A serine at the start of a helix is the landmark of this site on an acyl carrier protein from Mycobacteriaceae. In this family, that serine carries the phosphopantetheine arm. Beyond it runs a largely hydrophobic helical face, bordered by acidic side chains. The binder is a helical minibinder of 76 residues. All structures and changes in binding described here are computational predictions, and none has been checked by measurement.

The target sequence, possibly one domain of the protein, is: MPSSPSTVSTTLLSILRDDLNIDLTRVTPDARLVDDVGLDSVAFAVGMVAIEERLGVALSEEELLTCDTVGELEAAIAAKYRDE

The starting binder sequence is: MSEEEYNRILSELSEIEREIERAIDSGDEKEADRLLRKLRRFYFRLIKEGAPERVIKIFYYAIRLLEREYREKFNN

Backbone model:
Amino acid sequence: MPSSPSTVSTTLLSILRDDLNIDLTRVTPDARLVDDVGLDSVAFAVGMVAIEERLGVALSEEELLTCDTVGELEAAIAAKYRDE
Amino acid sequence: MSEEEYNRILSELSEIEREIERAIDSGDEKEADRLLRKLRRFYFRLIKEGAPERVIKIFYYAIRLLEREYREKFNN
Repeated sequence: MPSSPSTVSTTLLSILRDDLNIDLTRVTPDARLVDDVGLDSVAFAVGMVAIEERLGVALSEEELLTCDTVGELEAAIAAKYRDE
Repeated sequence: MSEEEYNRILSELSEIEREIERAIDSGDEKEADRLLRKLRRFYFRLIKEGAPERVIKIFYYAIRLLEREYREKFNN
């Protein structure tokens, strides 16, 4: 199971790369969304809309803002994606 | 909406977001409030003009995140 990228992981990386123009070499599970990746409120907004469109998952702003790293964001999305 | 118009609108959103962030970071509550009101008026104008749902949602989330930053800084 962990030997294959998940739909959530693949989609998140494509959103970061294609919608937000993020260099994926900077994107690791431990990378901090604000301090390392450099997401601002507009980037988060664009990303949230893209996540909802492609995965059918809507994170609340509280859920989003409690995520500090890429890995935490992926896990929060994955938890909601499984429940749908 | 054309790709050029979409990019222009998002560029305007990014510009005002930077201004709001700067006002919040510097502790200028009055200016941050003024800019947030300006952004909300832009949002409602886009709704009135029939902007695509994607654009409306992006503005909605950006406003929510910026208003939270405002409340956390100024306890409002």

At the outset, the binder's first helix brings L13 and E17 against target V42, with E17 also beside target D40. Its third helix lays I58 and Y61 along the hydrophobic face and places L65, L66 and E69 at the serine, target S41. Binder R54, K57 and R64 form salt bridges with target E53, E52 and E61, respectively. Each trial modifies the current lead, initially this design, and is compared with it. Substitutions always refer to the binder.

The first trial, L13→M, lowers predicted affinity. The leucine rests against target V42, whereas the methionine variant cannot be placed reliably on the target. A longer, more flexible chain may fit this spot less well, and L13 stays.

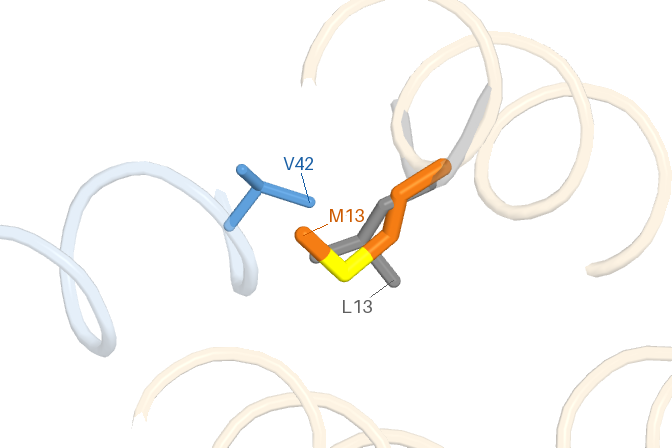
L13→M beside target V42, with the old side chain in gray, the new one in orange and target residues in blue. These views use one predicted model apiece and draw its polar contacts as dashes; the description keeps to bonds found in a majority of the models.

With F59→A and R68→F together, predicted affinity is higher. Position 59 makes no consistent target contact as either residue. R68 meets target L65, and the phenylalanine keeps that contact while reaching target E61 and E62. A ring plausibly suits the exposed leucine, but neither substitution is isolated, and contacts also shift elsewhere, including a new hydrogen bond from binder E21 to target S41. Both are carried forward.

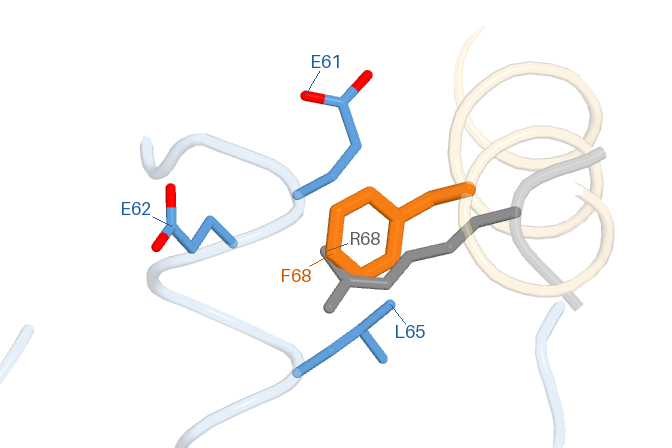
R68→F with target E61, E62 and L65.

Y61→H, in the middle of the third helix, raises predicted affinity. The tyrosine lies on target A45, M48 and V49 and hydrogen-bonds to target E52. Histidine retains A45 and M48 and bonds to target E61 instead. The smaller ring may settle more easily here, even though binder K57 loses its salt bridge. This variant becomes the current lead.

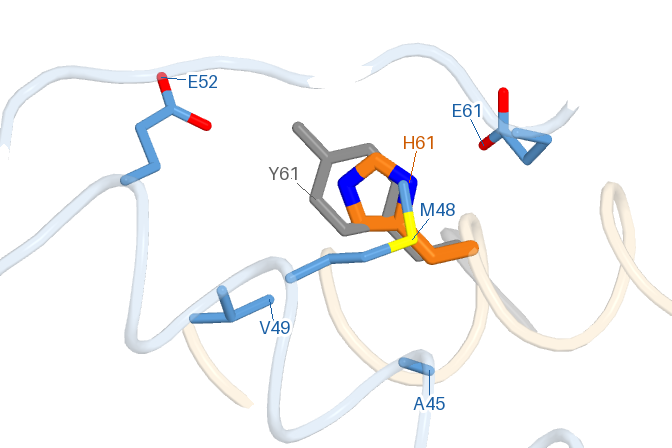
Y61→H with target A45, M48, V49, E52 and E61.

Predicted affinity is far lower with L65→A. This leucine spans target S41, F44, A45, E61 and L65, and without it no dependable binding arrangement emerges. Alanine probably leaves a hydrophobic hollow unfilled, so the leucine is kept.

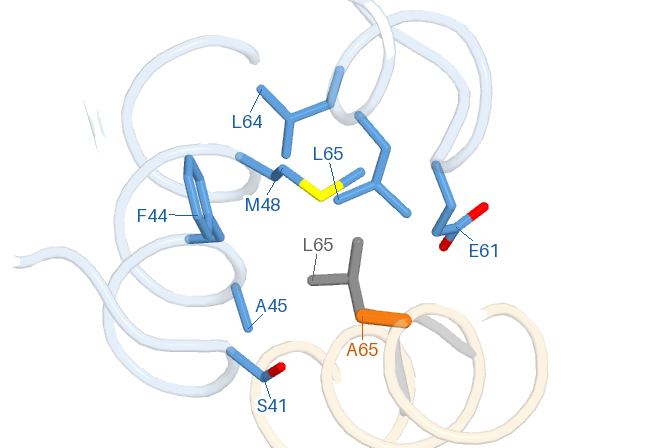
L65→A, overlaid on the earlier pose, with target S41, F44, A45, E61 and L65.

H61→M also brings much lower predicted affinity. The histidine's contacts with target A45, M48 and E61 give way to an uncertain complex. Methionine is hydrophobic, like much of this surface, but may be too long or flexible for the space. It is set aside.

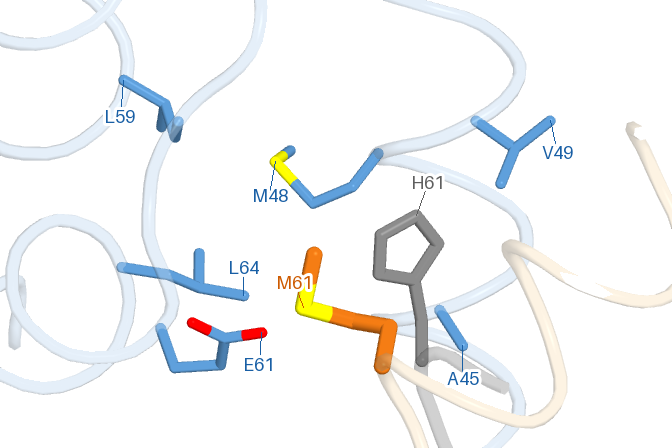
H61→M with target A45, M48, V49 and E61.

The next trial pairs H61→S with F68→Y, and predicted affinity falls sharply. The variant's placement is unresolved. Serine is probably too short to cover target A45 and M48, while tyrosine adds a hydroxyl to the ring that meets target E62 and L65. Either could be responsible, and neither is adopted.

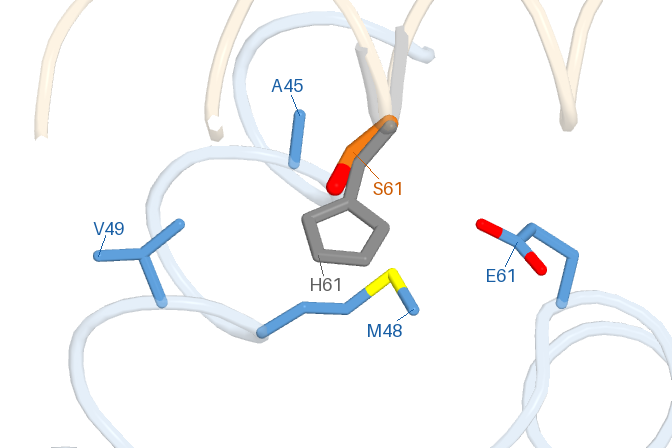
H61→S, overlaid on the earlier pose, with target A45, M48, V49 and E61.

H61→L leaves predicted affinity about the same. Leucine covers target A45 and M48 but cannot hydrogen-bond to target E61; elsewhere, binder K57 regains its salt bridge. That hydrogen bond thus appears dispensable, and a compact, medium-sized side chain may be what matters. The current lead keeps histidine.

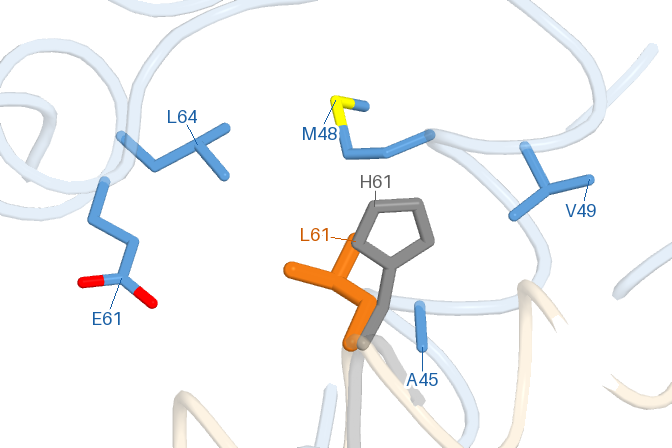
H61→L with target A45, M48, V49 and E61.

When S14→F is combined with R64→Y, predicted affinity is much lower. S14 only grazes target V42, and R64 forms a salt bridge with target E61. With both replaced, the binder has no well-defined position. Crowding at 14 or the lost charge pair at 64 could account for this, and both substitutions are dropped.

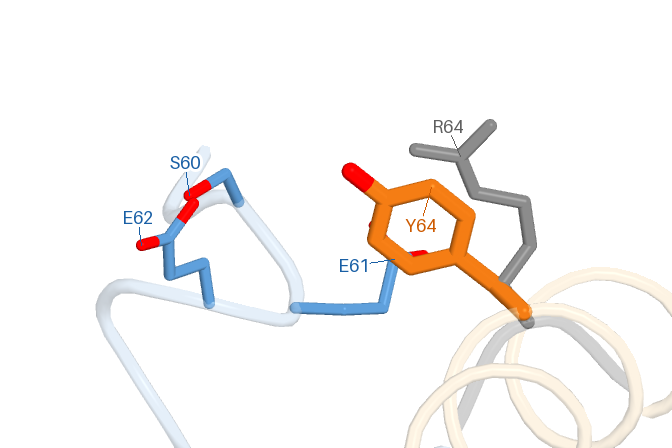
R64→Y, overlaid on the earlier pose, with target S60, E61 and E62.

A62→P produces a large fall in predicted affinity. The alanine sits at the edge of contact with target S41, V42 and A45, and the proline variant yields no trustworthy complex. Proline lacks a backbone amide hydrogen and likely distorts the third helix, so alanine remains.

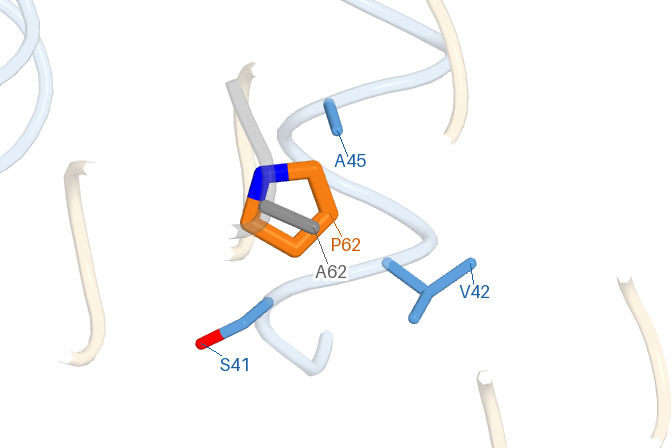
A62→P, overlaid on the earlier pose, with target S41, V42 and A45.

Predicted affinity is lower for L13→V. The shorter valine scarcely reaches target V42, and a hydrogen bond gained between binder E69 and target S41 evidently does not compensate. Taken with the methionine result, this suggests that leucine offers both the reach and the shape needed, and it is retained.

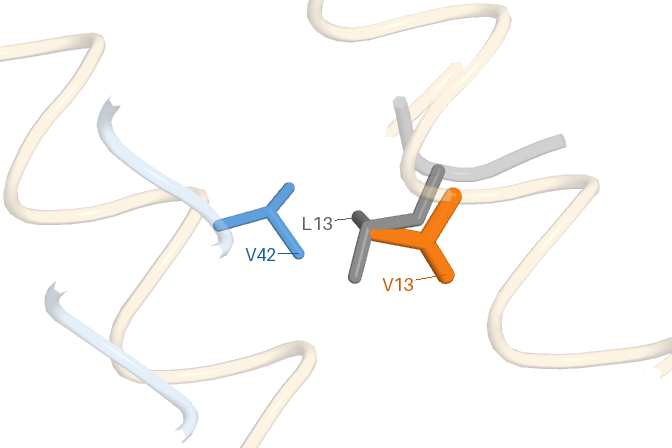
L13→V beside target V42.

L66→Q, toward the end of the third helix, likewise lowers predicted affinity. Leucine sits against target S41, but glutamine only brushes it, and neighbouring binder L65 loses its own contact with the serine. Close nonpolar packing seems more useful here than a polar amide. The current lead is unchanged.

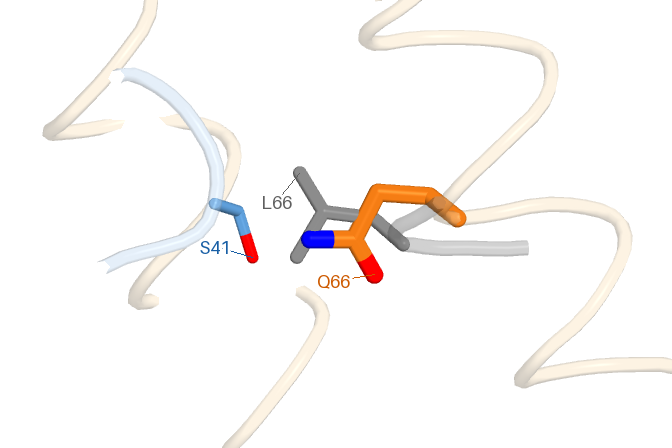
L66→Q beside target S41.

With E17→Q, predicted affinity is far higher. The glutamate lies against target D40 and V42, putting two negative charges close together. Glutamine keeps these contacts, adds target S41 and hydrogen-bonds to the backbone of V42. Relief of repulsion with almost no change in size is the likely explanation, and Q17 enters the current lead.

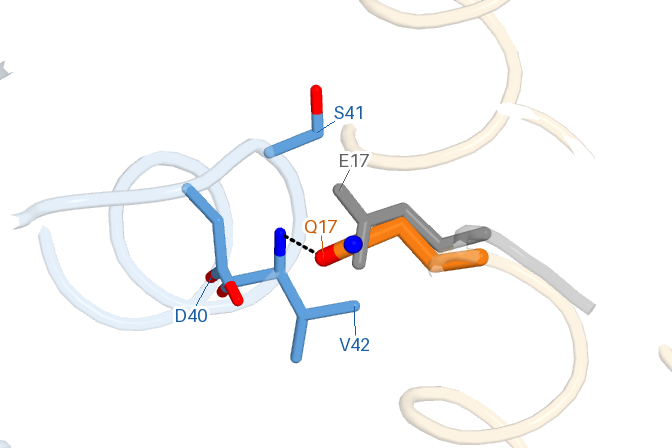
E17→Q with target D40, S41 and V42.

L66→Y leaves predicted affinity much lower. The leucine's contact with target S41 is replaced by no clear binding mode. The bulky ring may crowd the start of the target helix; with the glutamine result, this points to a moderate aliphatic side chain, and L66 stays.

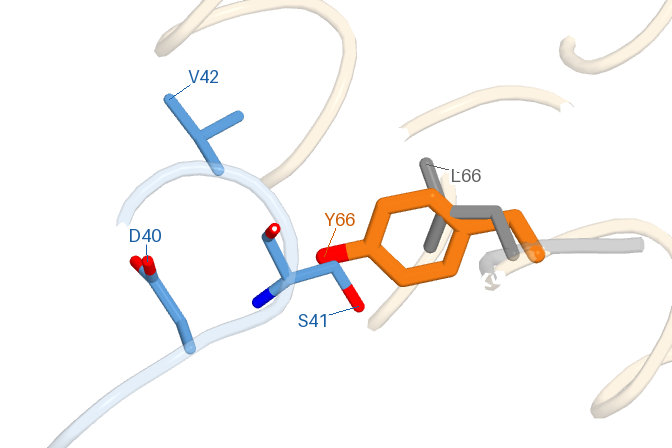
L66→Y, overlaid on the earlier pose, with target D40, S41 and V42.

Making L13→Y and L65→V at once sends predicted affinity steeply lower, and the complex cannot be modelled with confidence. Tyrosine may be too large beside target V42, and valine too short to span target S41, F44, E61 and L65. Their effects cannot be separated, and both leucines are kept.

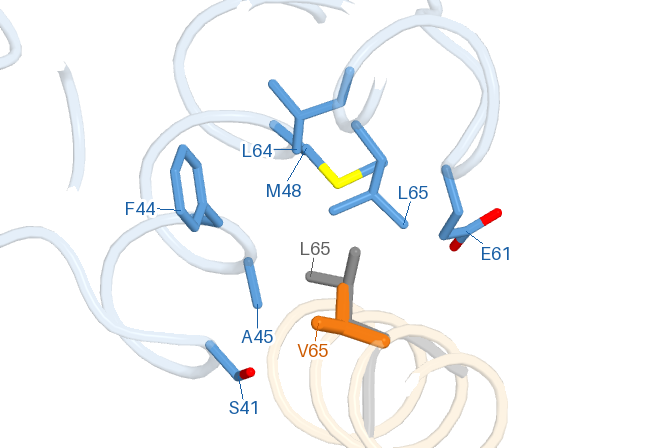
L65→V, overlaid on the earlier pose, with target S41, F44, E61 and L65.

For I58→M, predicted affinity is again far lower. Isoleucine, on the third helix, nestles among target A45, V46 and V49, while the methionine variant finds no reliable placement. These small hydrophobic residues may favor a branched, less mobile partner, so isoleucine remains.

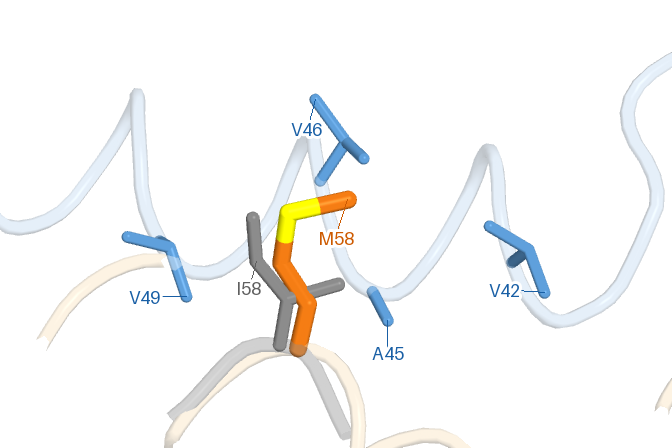
I58→M, overlaid on the earlier pose, with target V42, A45, V46 and V49.

L13→W lowers predicted affinity greatly and is discarded. With tryptophan replacing the leucine at target V42, the binder's position becomes uncertain. Since smaller, longer and bulkier replacements all fare worse, the space appears closely matched to leucine.

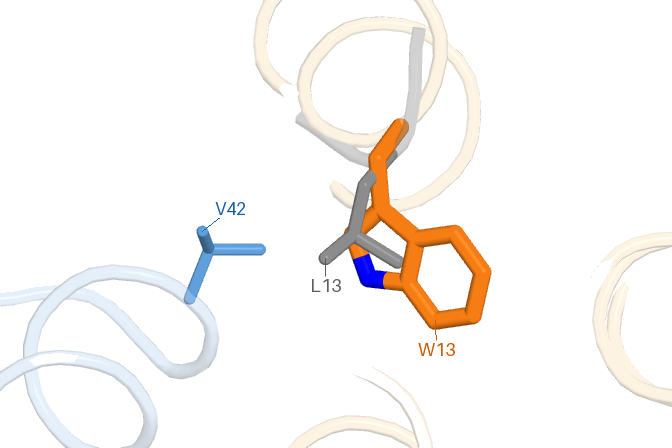
L13→W, overlaid on the earlier pose, beside target V42.

After Q17→K, predicted affinity is much lower. Glutamine fits against target D40, S41 and V42, but no convincing complex is obtained with lysine, despite the opposite charge on D40. The position seems to prefer a neutral amide to either charge, perhaps because it lies so close to the target backbone. Q17 is retained.

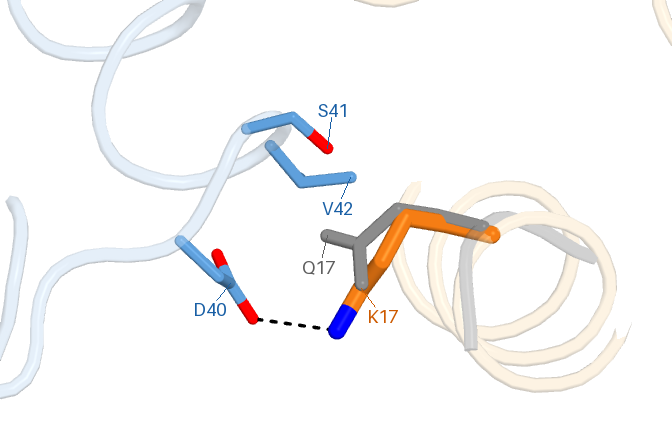
Q17→K with target D40, S41 and V42.

R37→D, on the second helix, gives higher predicted affinity. Neither side chain makes a lasting contact with the target, so the contacts do not explain the gain. An effect within the binder itself is possible. The aspartate is carried forward.

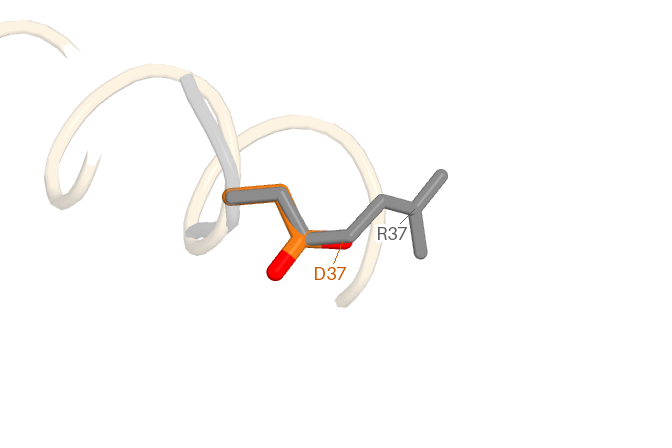
R37→D, with no target residue near enough to be drawn.

Predicted affinity is essentially unchanged by R54→K. On the third helix, arginine forms salt bridges with target D19 and E53 and touches V49, whereas lysine merely lies against E53. Those bridges may contribute little so long as a positive charge stays nearby. The current lead keeps arginine.

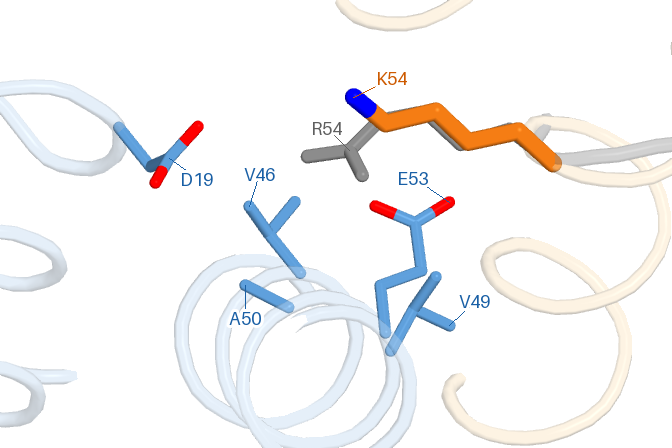
R54→K with target D19, V49 and E53.

The best design overall carries E17→Q, R37→D, F59→A, Y61→H and R68→F. Its predicted affinity is far higher than that of the starting binder, and its interface is modelled with confidence.

Its sequence is: MSEEEYNRILSELSEIQREIERAIDSGDEKEADRLLDKLRRFYFRLIKEGAPERVIKIAYHAIRLLEFEYREKFNN

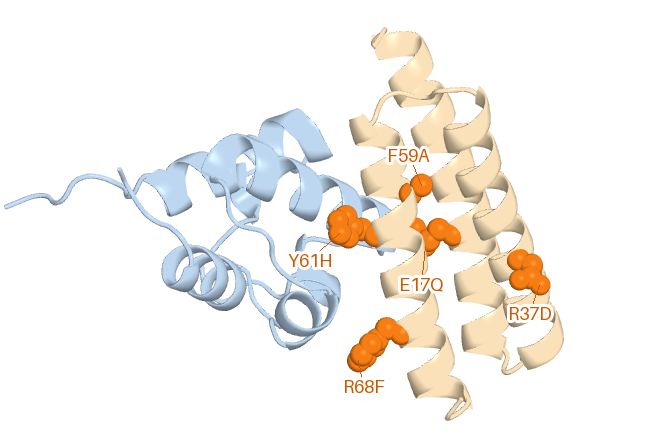
The whole final complex, with the target in pale blue, the binder in pale orange and side chains that differ from the start as orange spheres.

Against this target, the predictions favor closely fitted side chains along the binder's third helix: isoleucine at 58 over target V46 and V49, histidine or leucine at 61 over A45 and M48, leucine at 65 beside F44, and leucine at 66 against S41. On the first helix, they favor neutral glutamine at 17 next to target D40 and leucine at 13, although the latter is not among the final model's firm contacts. Phenylalanine at 68 and arginine at 64 appear to suit target L65 and E61, respectively, but are tested only in paired substitutions. At 54, arginine and lysine serve about equally. The predictions disfavor either charge at 17, proline at 62, methionine at 13, 58 or 61, large rings at 13 or 66, glutamine at 66, and shortening the leucine at 13 or 65.